The target is an SCP2 domain-containing protein from leotiomyceta.

Target sequence: MSLKNDKFPSSAAFDAINDALQASEADRKDAIKQGNAVFAFNLKNAAGETESWHIDLKNKGVVGKGPGDKPTVTLSLSESDFGALVAGKANAQRLFMSGKLKIKGDVMKATKLDPILKKAQTKAKL

Starting minibinder: QPEDYSMKAQEIVVEGLQRGEEYFAKYGKGKSRPLAFIRLMIYGKEGYERADEQMERMAAEAAQ

Every structure and binding outcome here is computed, and none is measured by experiment.

## Step 1

Is a binder carrying Gln18Val and Leu35Phe likely to gain or lose affinity?

Prediction: Likely to lose a great deal, so the start remains the incumbent. Originally, Gln18 in binder helix 1 rests against target Gln93, and Leu35 in helix 2 against target Ala20 and Asp27. The variant cannot be placed reliably on the target, so contacts cannot show which substitution is responsible.

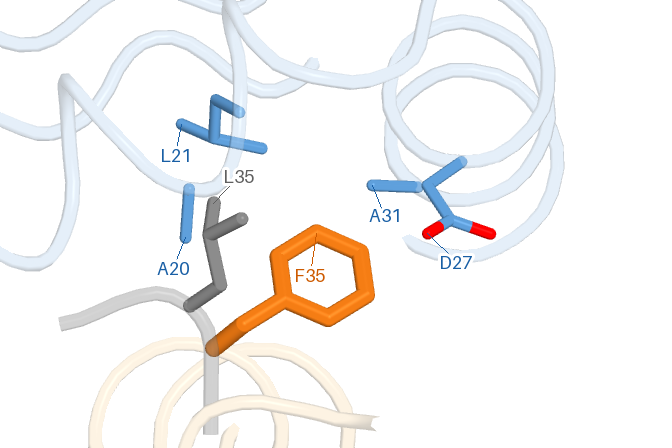
Leu35Phe near target Ala20, Leu21, Asp27 and Ala31, with the old side chain gray, the new one orange and target residues blue. Dashes in these pictures mark polar contacts in a single prediction; the discussion ignores those that don't recur across predictions.

## Step 2

How should Tyr48Ile rank against the incumbent?

Prediction: Far below it. Tyr48, in helix 2, lies along target strand residues Ile103, Lys104 and Gly105 and hydrogen-bonds to the Gly105 backbone. Isoleucine holds no steady contact, the binder shifts, and its Gln18 leaves target Gln93. The site probably needs tyrosine's reach and hydrogen bond.

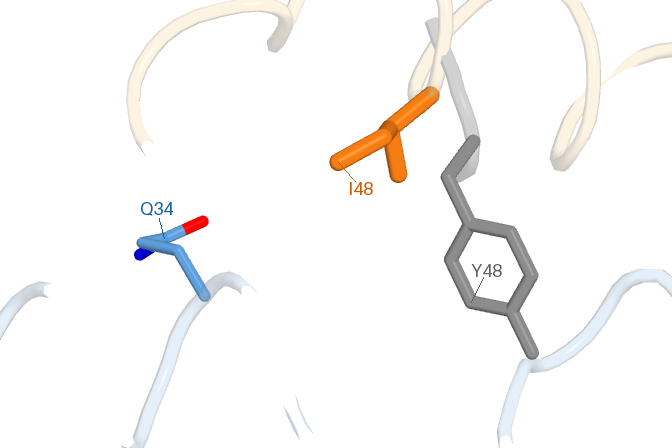
Tyr48Ile near target Gln34, with the old binder laid onto the new pose.

## Step 3

What is the verdict on Glu21Asp with Gly44Val?

Prediction: Beneficial, and both are carried forward. In helix 1, Asp21 keeps glutamate's contacts with target Asn91 and Ala92, and hydrogen-bonds to the backbone of Gln93 as well as Ala92. In helix 2, Val44 meets target Ile103, where glycine offers no side chain. The binder shifts, parting Tyr5 from target Phe96 and breaking Arg33's bond to target Ala87. The extra hydrogen bond, the hydrophobic contact or both may explain the gain.

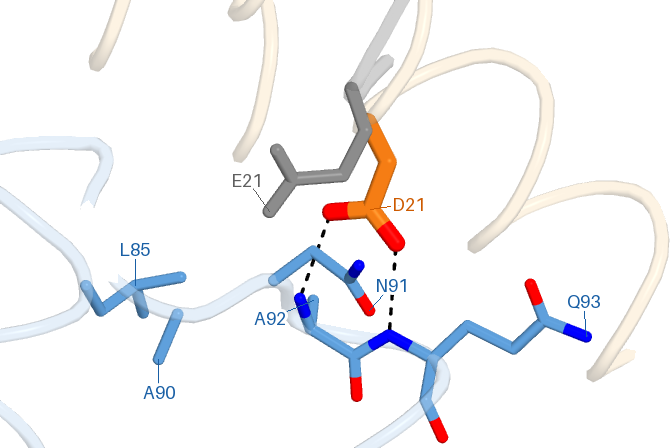
Glu21Asp near target Asn91, Ala92 and Gln93.

## Step 4

Do Asp21Arg and Phe37Val tend to improve or spoil binding?

Prediction: They tend to spoil it badly. Arg21 loses both backbone hydrogen bonds and only grazes target Asn91 and Gln93. Phe37, in helix 2, sits among target Ile17, Phe41, Phe82, Leu85 and Val86, whereas valine reaches just Ile17 and Val86. An underfilled hydrophobic pocket and the broken bonds are both plausible causes.

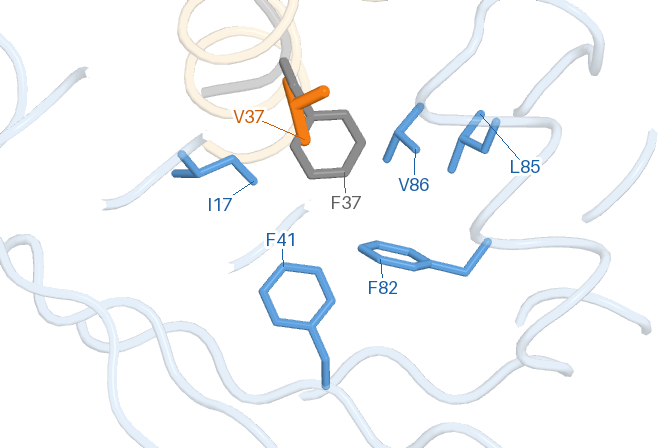
Phe37Val among target Ile17, Phe41, Phe82, Leu85 and Val86.

## Step 5

Is affinity likely to rise or fall with Gln1Ser and Asp52Val?

Prediction: Likely to rise, and the variant becomes the incumbent. Neither residue at the binder's N-terminus contacts the target steadily. In helix 2, Asp52 touches target Lys109, while valine has no lasting partner. The contacts do not explain this gain.

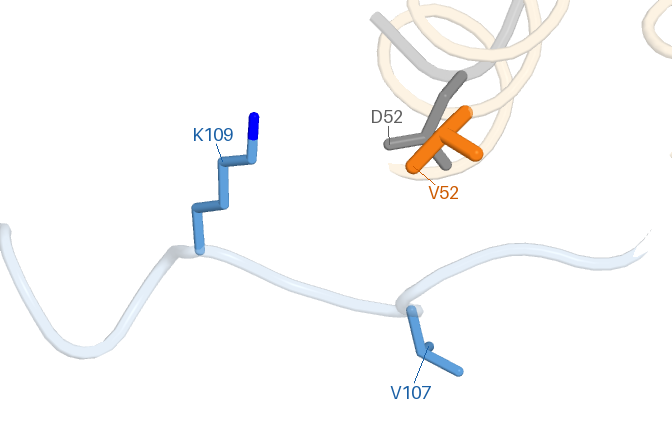
Asp52Val near target Val107 and Lys109.

## Step 6

Where does Phe24Met with Glu56Lys rank?

Prediction: Level with the incumbent, which stays. Phe24, in helix 1, leans on target Val86 and Gly88, which methionine only brushes. In helix 2, Lys56 trades glutamate's faint contact with target Lys109 for one with Leu113. Binder Tyr5 and Leu40 also gain contacts, so losses and gains may cancel.

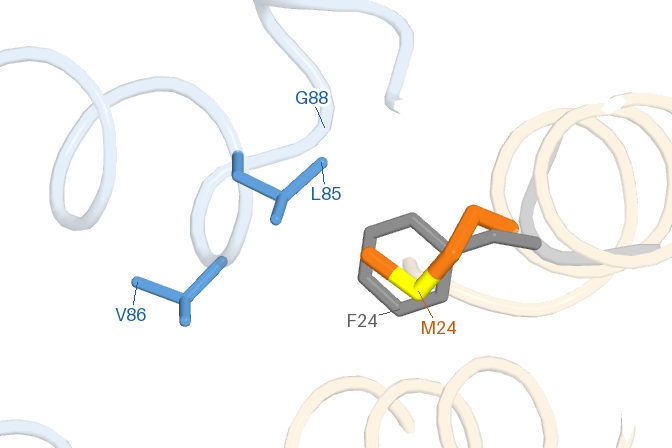
Phe24Met near target Leu85, Val86 and Gly88.

## Step 7

What is the verdict on Leu35Phe with Leu40Met?

Prediction: Neutral, so neither is kept. Phe35 adds target Leu21 to leucine's partners, Ala20 and Asp27, and Met40 in the same helix firms up a marginal contact with target Leu85. Since Phe35 is tolerated here, Gln18Val becomes the likelier cause of the loss in step 1, although the surrounding design differs.

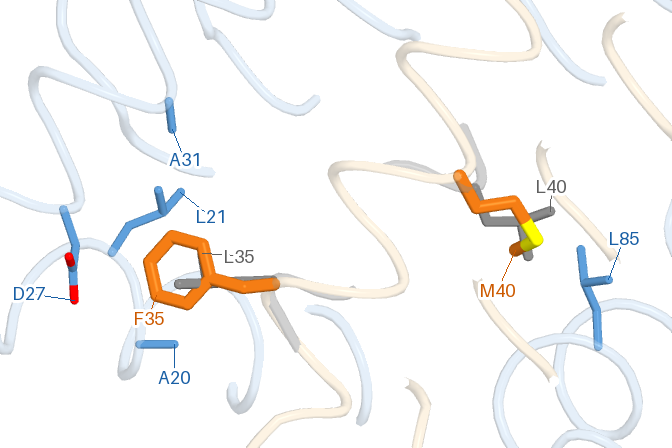
Leu35Phe and Leu40Met near target Ala20, Leu21, Asp27 and Leu85.

## Step 8

Would Val13Tyr with Arg33Val improve or spoil binding?

Prediction: The pair tends to spoil it. In helix 1, Tyr13 keeps valine's contact with target Phe96 and adds Ile103. In helix 2, Arg33 skims target Val86 and Ala87, while valine skims only Val86. Tyrosine's bulk or the lost charge could matter, but the contacts give no clear cause.

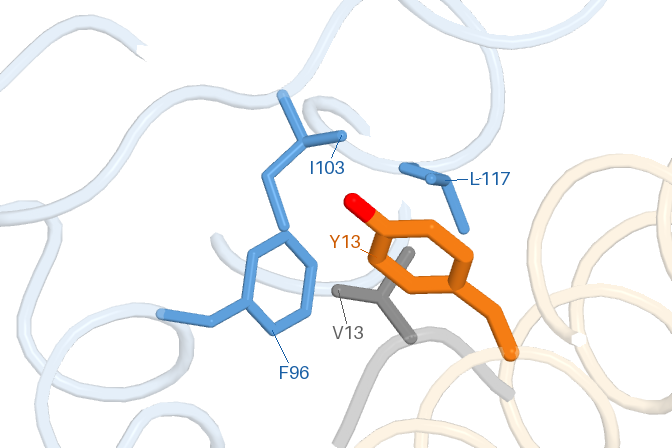
Val13Tyr near target Phe96, Ile103 and Leu117.

## Step 9

Is the Lys45Arg variant likely to gain or lose affinity?

Prediction: Likely neither, and the incumbent stays. Lys45, in helix 2, hydrogen-bonds to the target's Gly35 backbone and lies against Ala37, Phe39, Thr72 and Val73. Arginine adds a bond to the target's Gln34 backbone but gives up Thr72. The two long side chains appear to do much the same job.

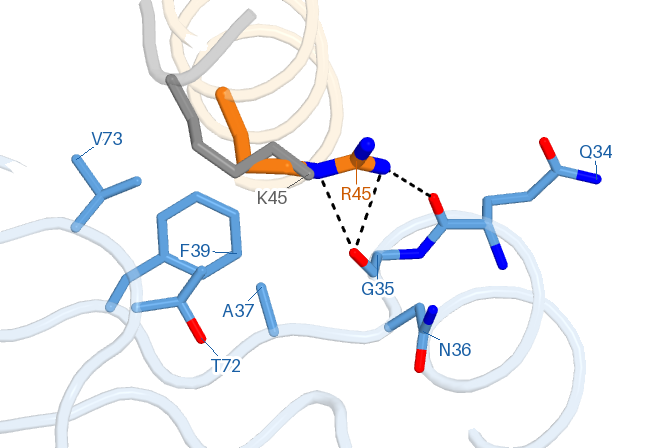
Lys45Arg near target Gln34, Gly35, Ala37, Phe39, Thr72 and Val73.

## Step 10

How should Met58Glu rank against the incumbent?

Prediction: Above it, so the substitution is carried forward. In the incumbent, Met58, late in helix 2, has no steady partner, and glutamate only grazes target Leu117. Elsewhere, binder Ser1 meets target Lys102 and binder Pro2 meets target Phe96 and Met97, while Lys45 leaves target Val73. A charged residue may suit this loosely engaged position, though the local contacts do not explain the gain.

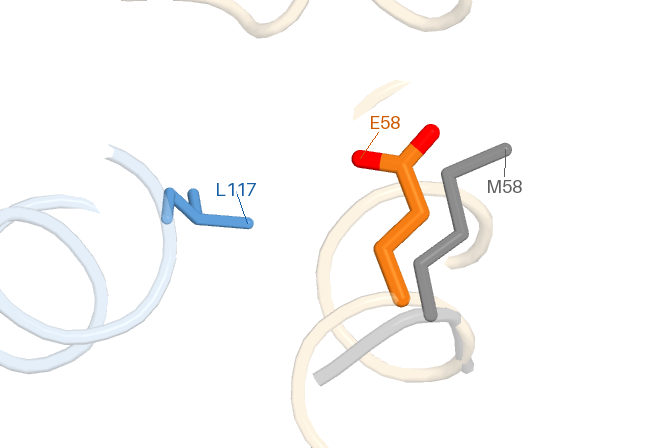
Met58Glu near target Leu117, with the old binder laid onto the new pose.

## Step 11

What is the verdict on Gln10Arg with Glu56Ala?

Prediction: Neutral, and neither is adopted. In helix 1, arginine rests on target Met97 just as glutamine does, and binder position 56 has no steady contact before or after. Charge seems to matter little at these positions.

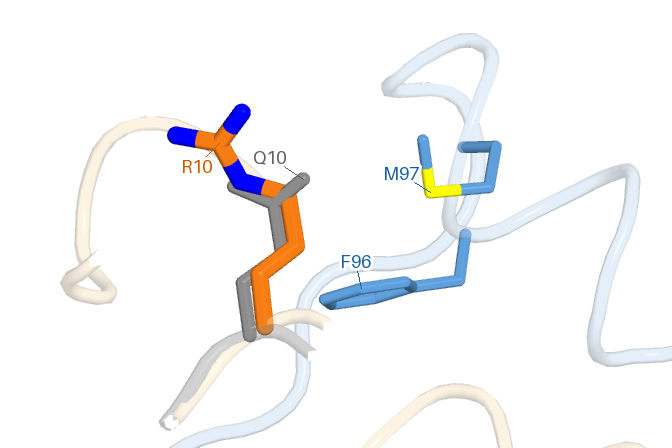
Gln10Arg near target Phe96 and Met97.

## Step 12

Does Lys45Glu tend to improve or spoil binding?

Prediction: It seems to do neither, so lysine stays. Glutamate loses the bond to target Gly35 but keeps Ala37, Phe39 and Thr72 and adds Val73, while binder Ser1 leaves target Lys102. With lysine, arginine and glutamate all comparable, the side chain's carbon stem probably matters more than its charge.

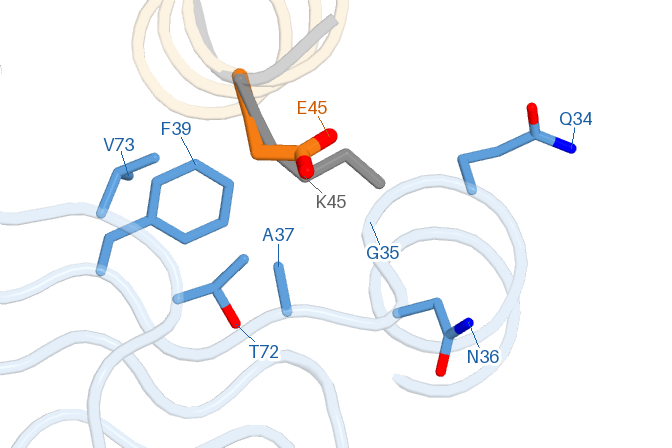
Lys45Glu near target Gly35, Ala37, Phe39, Thr72 and Val73.

## Step 13

Is affinity likely to rise or fall with Asp21Tyr and Ile38Phe?

Prediction: Likely to fall sharply. Tyr21 gives up the backbone bonds to target Ala92 and Gln93 for one to Gly88. In helix 2, Phe38 adds target Ala31 and Leu57 to isoleucine's Ile17 and Leu21, but binder Pro34, Leu35 and Phe37 lose target Ala16, Ala20 and Phe82, respectively. The ring may wedge the helix away, though Tyr21 could equally be responsible.

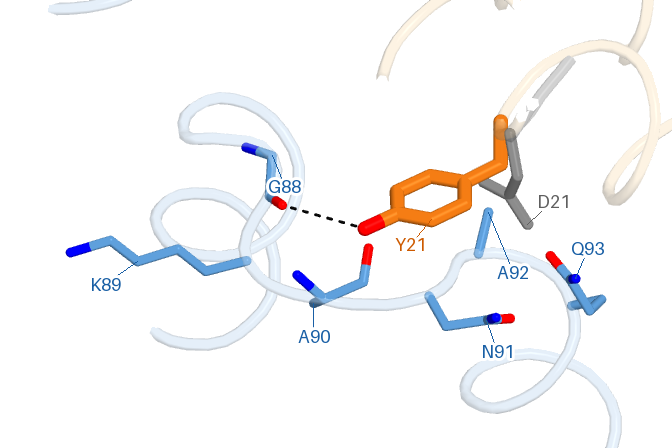
Asp21Tyr near target Gly88, Ala90, Asn91, Ala92 and Gln93.

## Step 14

Where does Gln10Arg with Ile38Leu rank?

Prediction: Level with the incumbent, which is retained. Arg10 again preserves the contact with target Met97. Leu38 keeps target Ile17 and Leu21 and also reaches Ile55 and Leu57. Its helix neighbors keep their partners, suggesting that an aliphatic side chain fits here more easily than a ring.

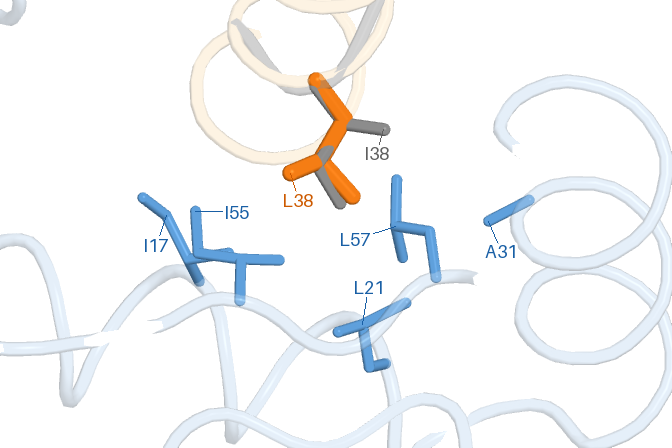
Ile38Leu among target Ile17, Leu21, Ile55 and Leu57.

## Step 15

What is the verdict on Asp21Thr with Ala62Leu?

Prediction: Neutral, leaving the incumbent in place. Thr21 replaces aspartate's backbone bonds with a hydrogen bond to target Gln93. At the end of helix 2, Ala62 brushes target Ala120, whereas Leu62 bonds through its own backbone to target Lys119. Threonine may be an adequate stand-in, or Leu62 may offset a loss.

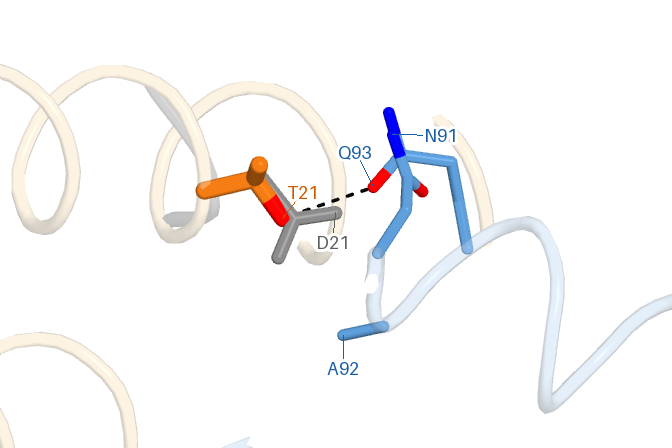
Asp21Thr near target Asn91, Ala92 and Gln93.

## Step 16

Would Phe24Tyr improve or spoil binding?

Prediction: Apparently neither, so phenylalanine stays. Tyrosine remains against target Val86 and hydrogen-bonds to its backbone, but loses Gly88. Binder Arg33 also engages target Val86, and Leu40 meets target Leu85. The new hydrogen bonds may merely replace those made with water.

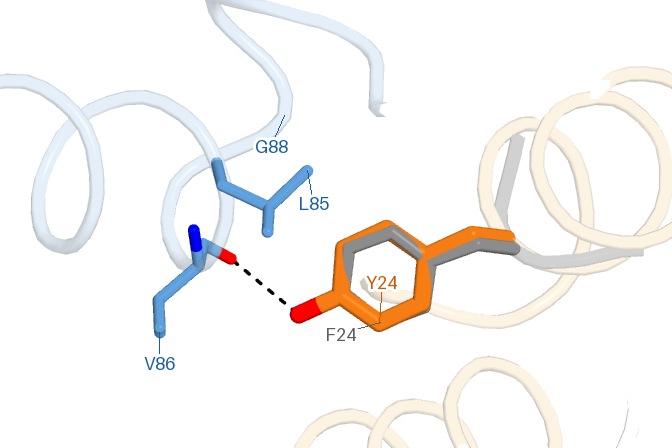
Phe24Tyr near target Leu85, Val86 and Gly88.

## Step 17

Is a variant with Asp21Thr and Phe24Met likely to gain or lose affinity?

Prediction: Affinity probably holds, and the incumbent is unchanged. Like aspartate, Thr21 hydrogen-bonds to target Gln93 and the Ala92 backbone, while Met24 covers target Val86 and Gly88 as phenylalanine does. This suggests that binder position 21 accepts short polar residues and that position 24 need not be aromatic.

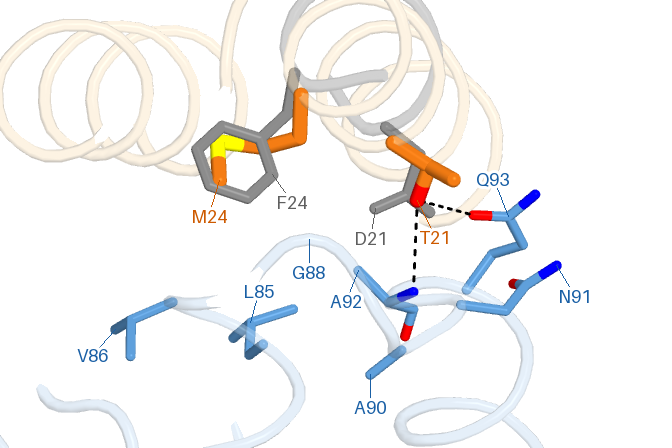
Asp21Thr and Phe24Met near target Val86, Gly88, Ala92 and Gln93.

## What the predictions favor

The best design is the incumbent from step 10, carrying Gln1Ser, Glu21Asp, Gly44Val, Asp52Val and Met58Glu. It is predicted to bind far better than the start, with a confidently modelled interface.

Final sequence: SPEDYSMKAQEIVVEGLQRGDEYFAKYGKGKSRPLAFIRLMIYVKEGYERAVEQMEREAAEAAQ

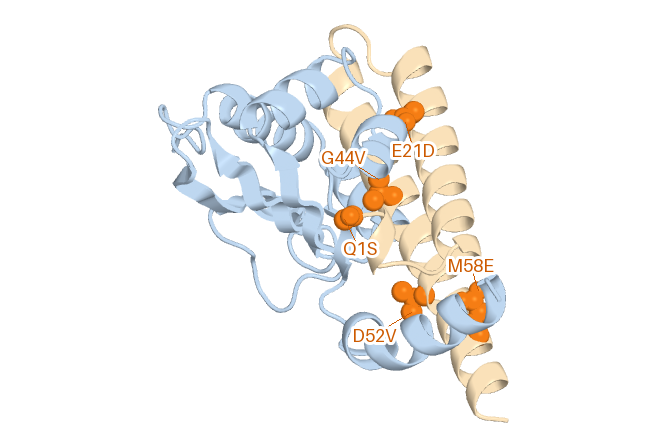
The final complex, with the target pale blue, the binder pale orange and side chains that differ from the start as orange spheres.

The predictions favor a hydrophobic face on binder helix 2: a large ring at 37 for the target pocket around Phe82 and Leu85, isoleucine or leucine at 38, Met41 against target Phe39 and Phe41, and Val44 against target Ile103. Binder Tyr48, bonded to the target's Gly105 backbone, has the clearest individual support. On helix 1, Val13, Val14 and Leu17 cover target Phe96, Gln18 meets target Gln93, and a short polar residue at 21 suits the target's Ala92 and Gln93.

Binder positions 10, 24, 40, 45 and 56 tolerate the substitutions tried, and extra contacts alone promise no gain. The predictions argue against isoleucine at 48 and, on the evidence of paired substitutions only, against valine at 18, 33 or 37, aromatic rings at 13 or 38, and bulky residues at 21.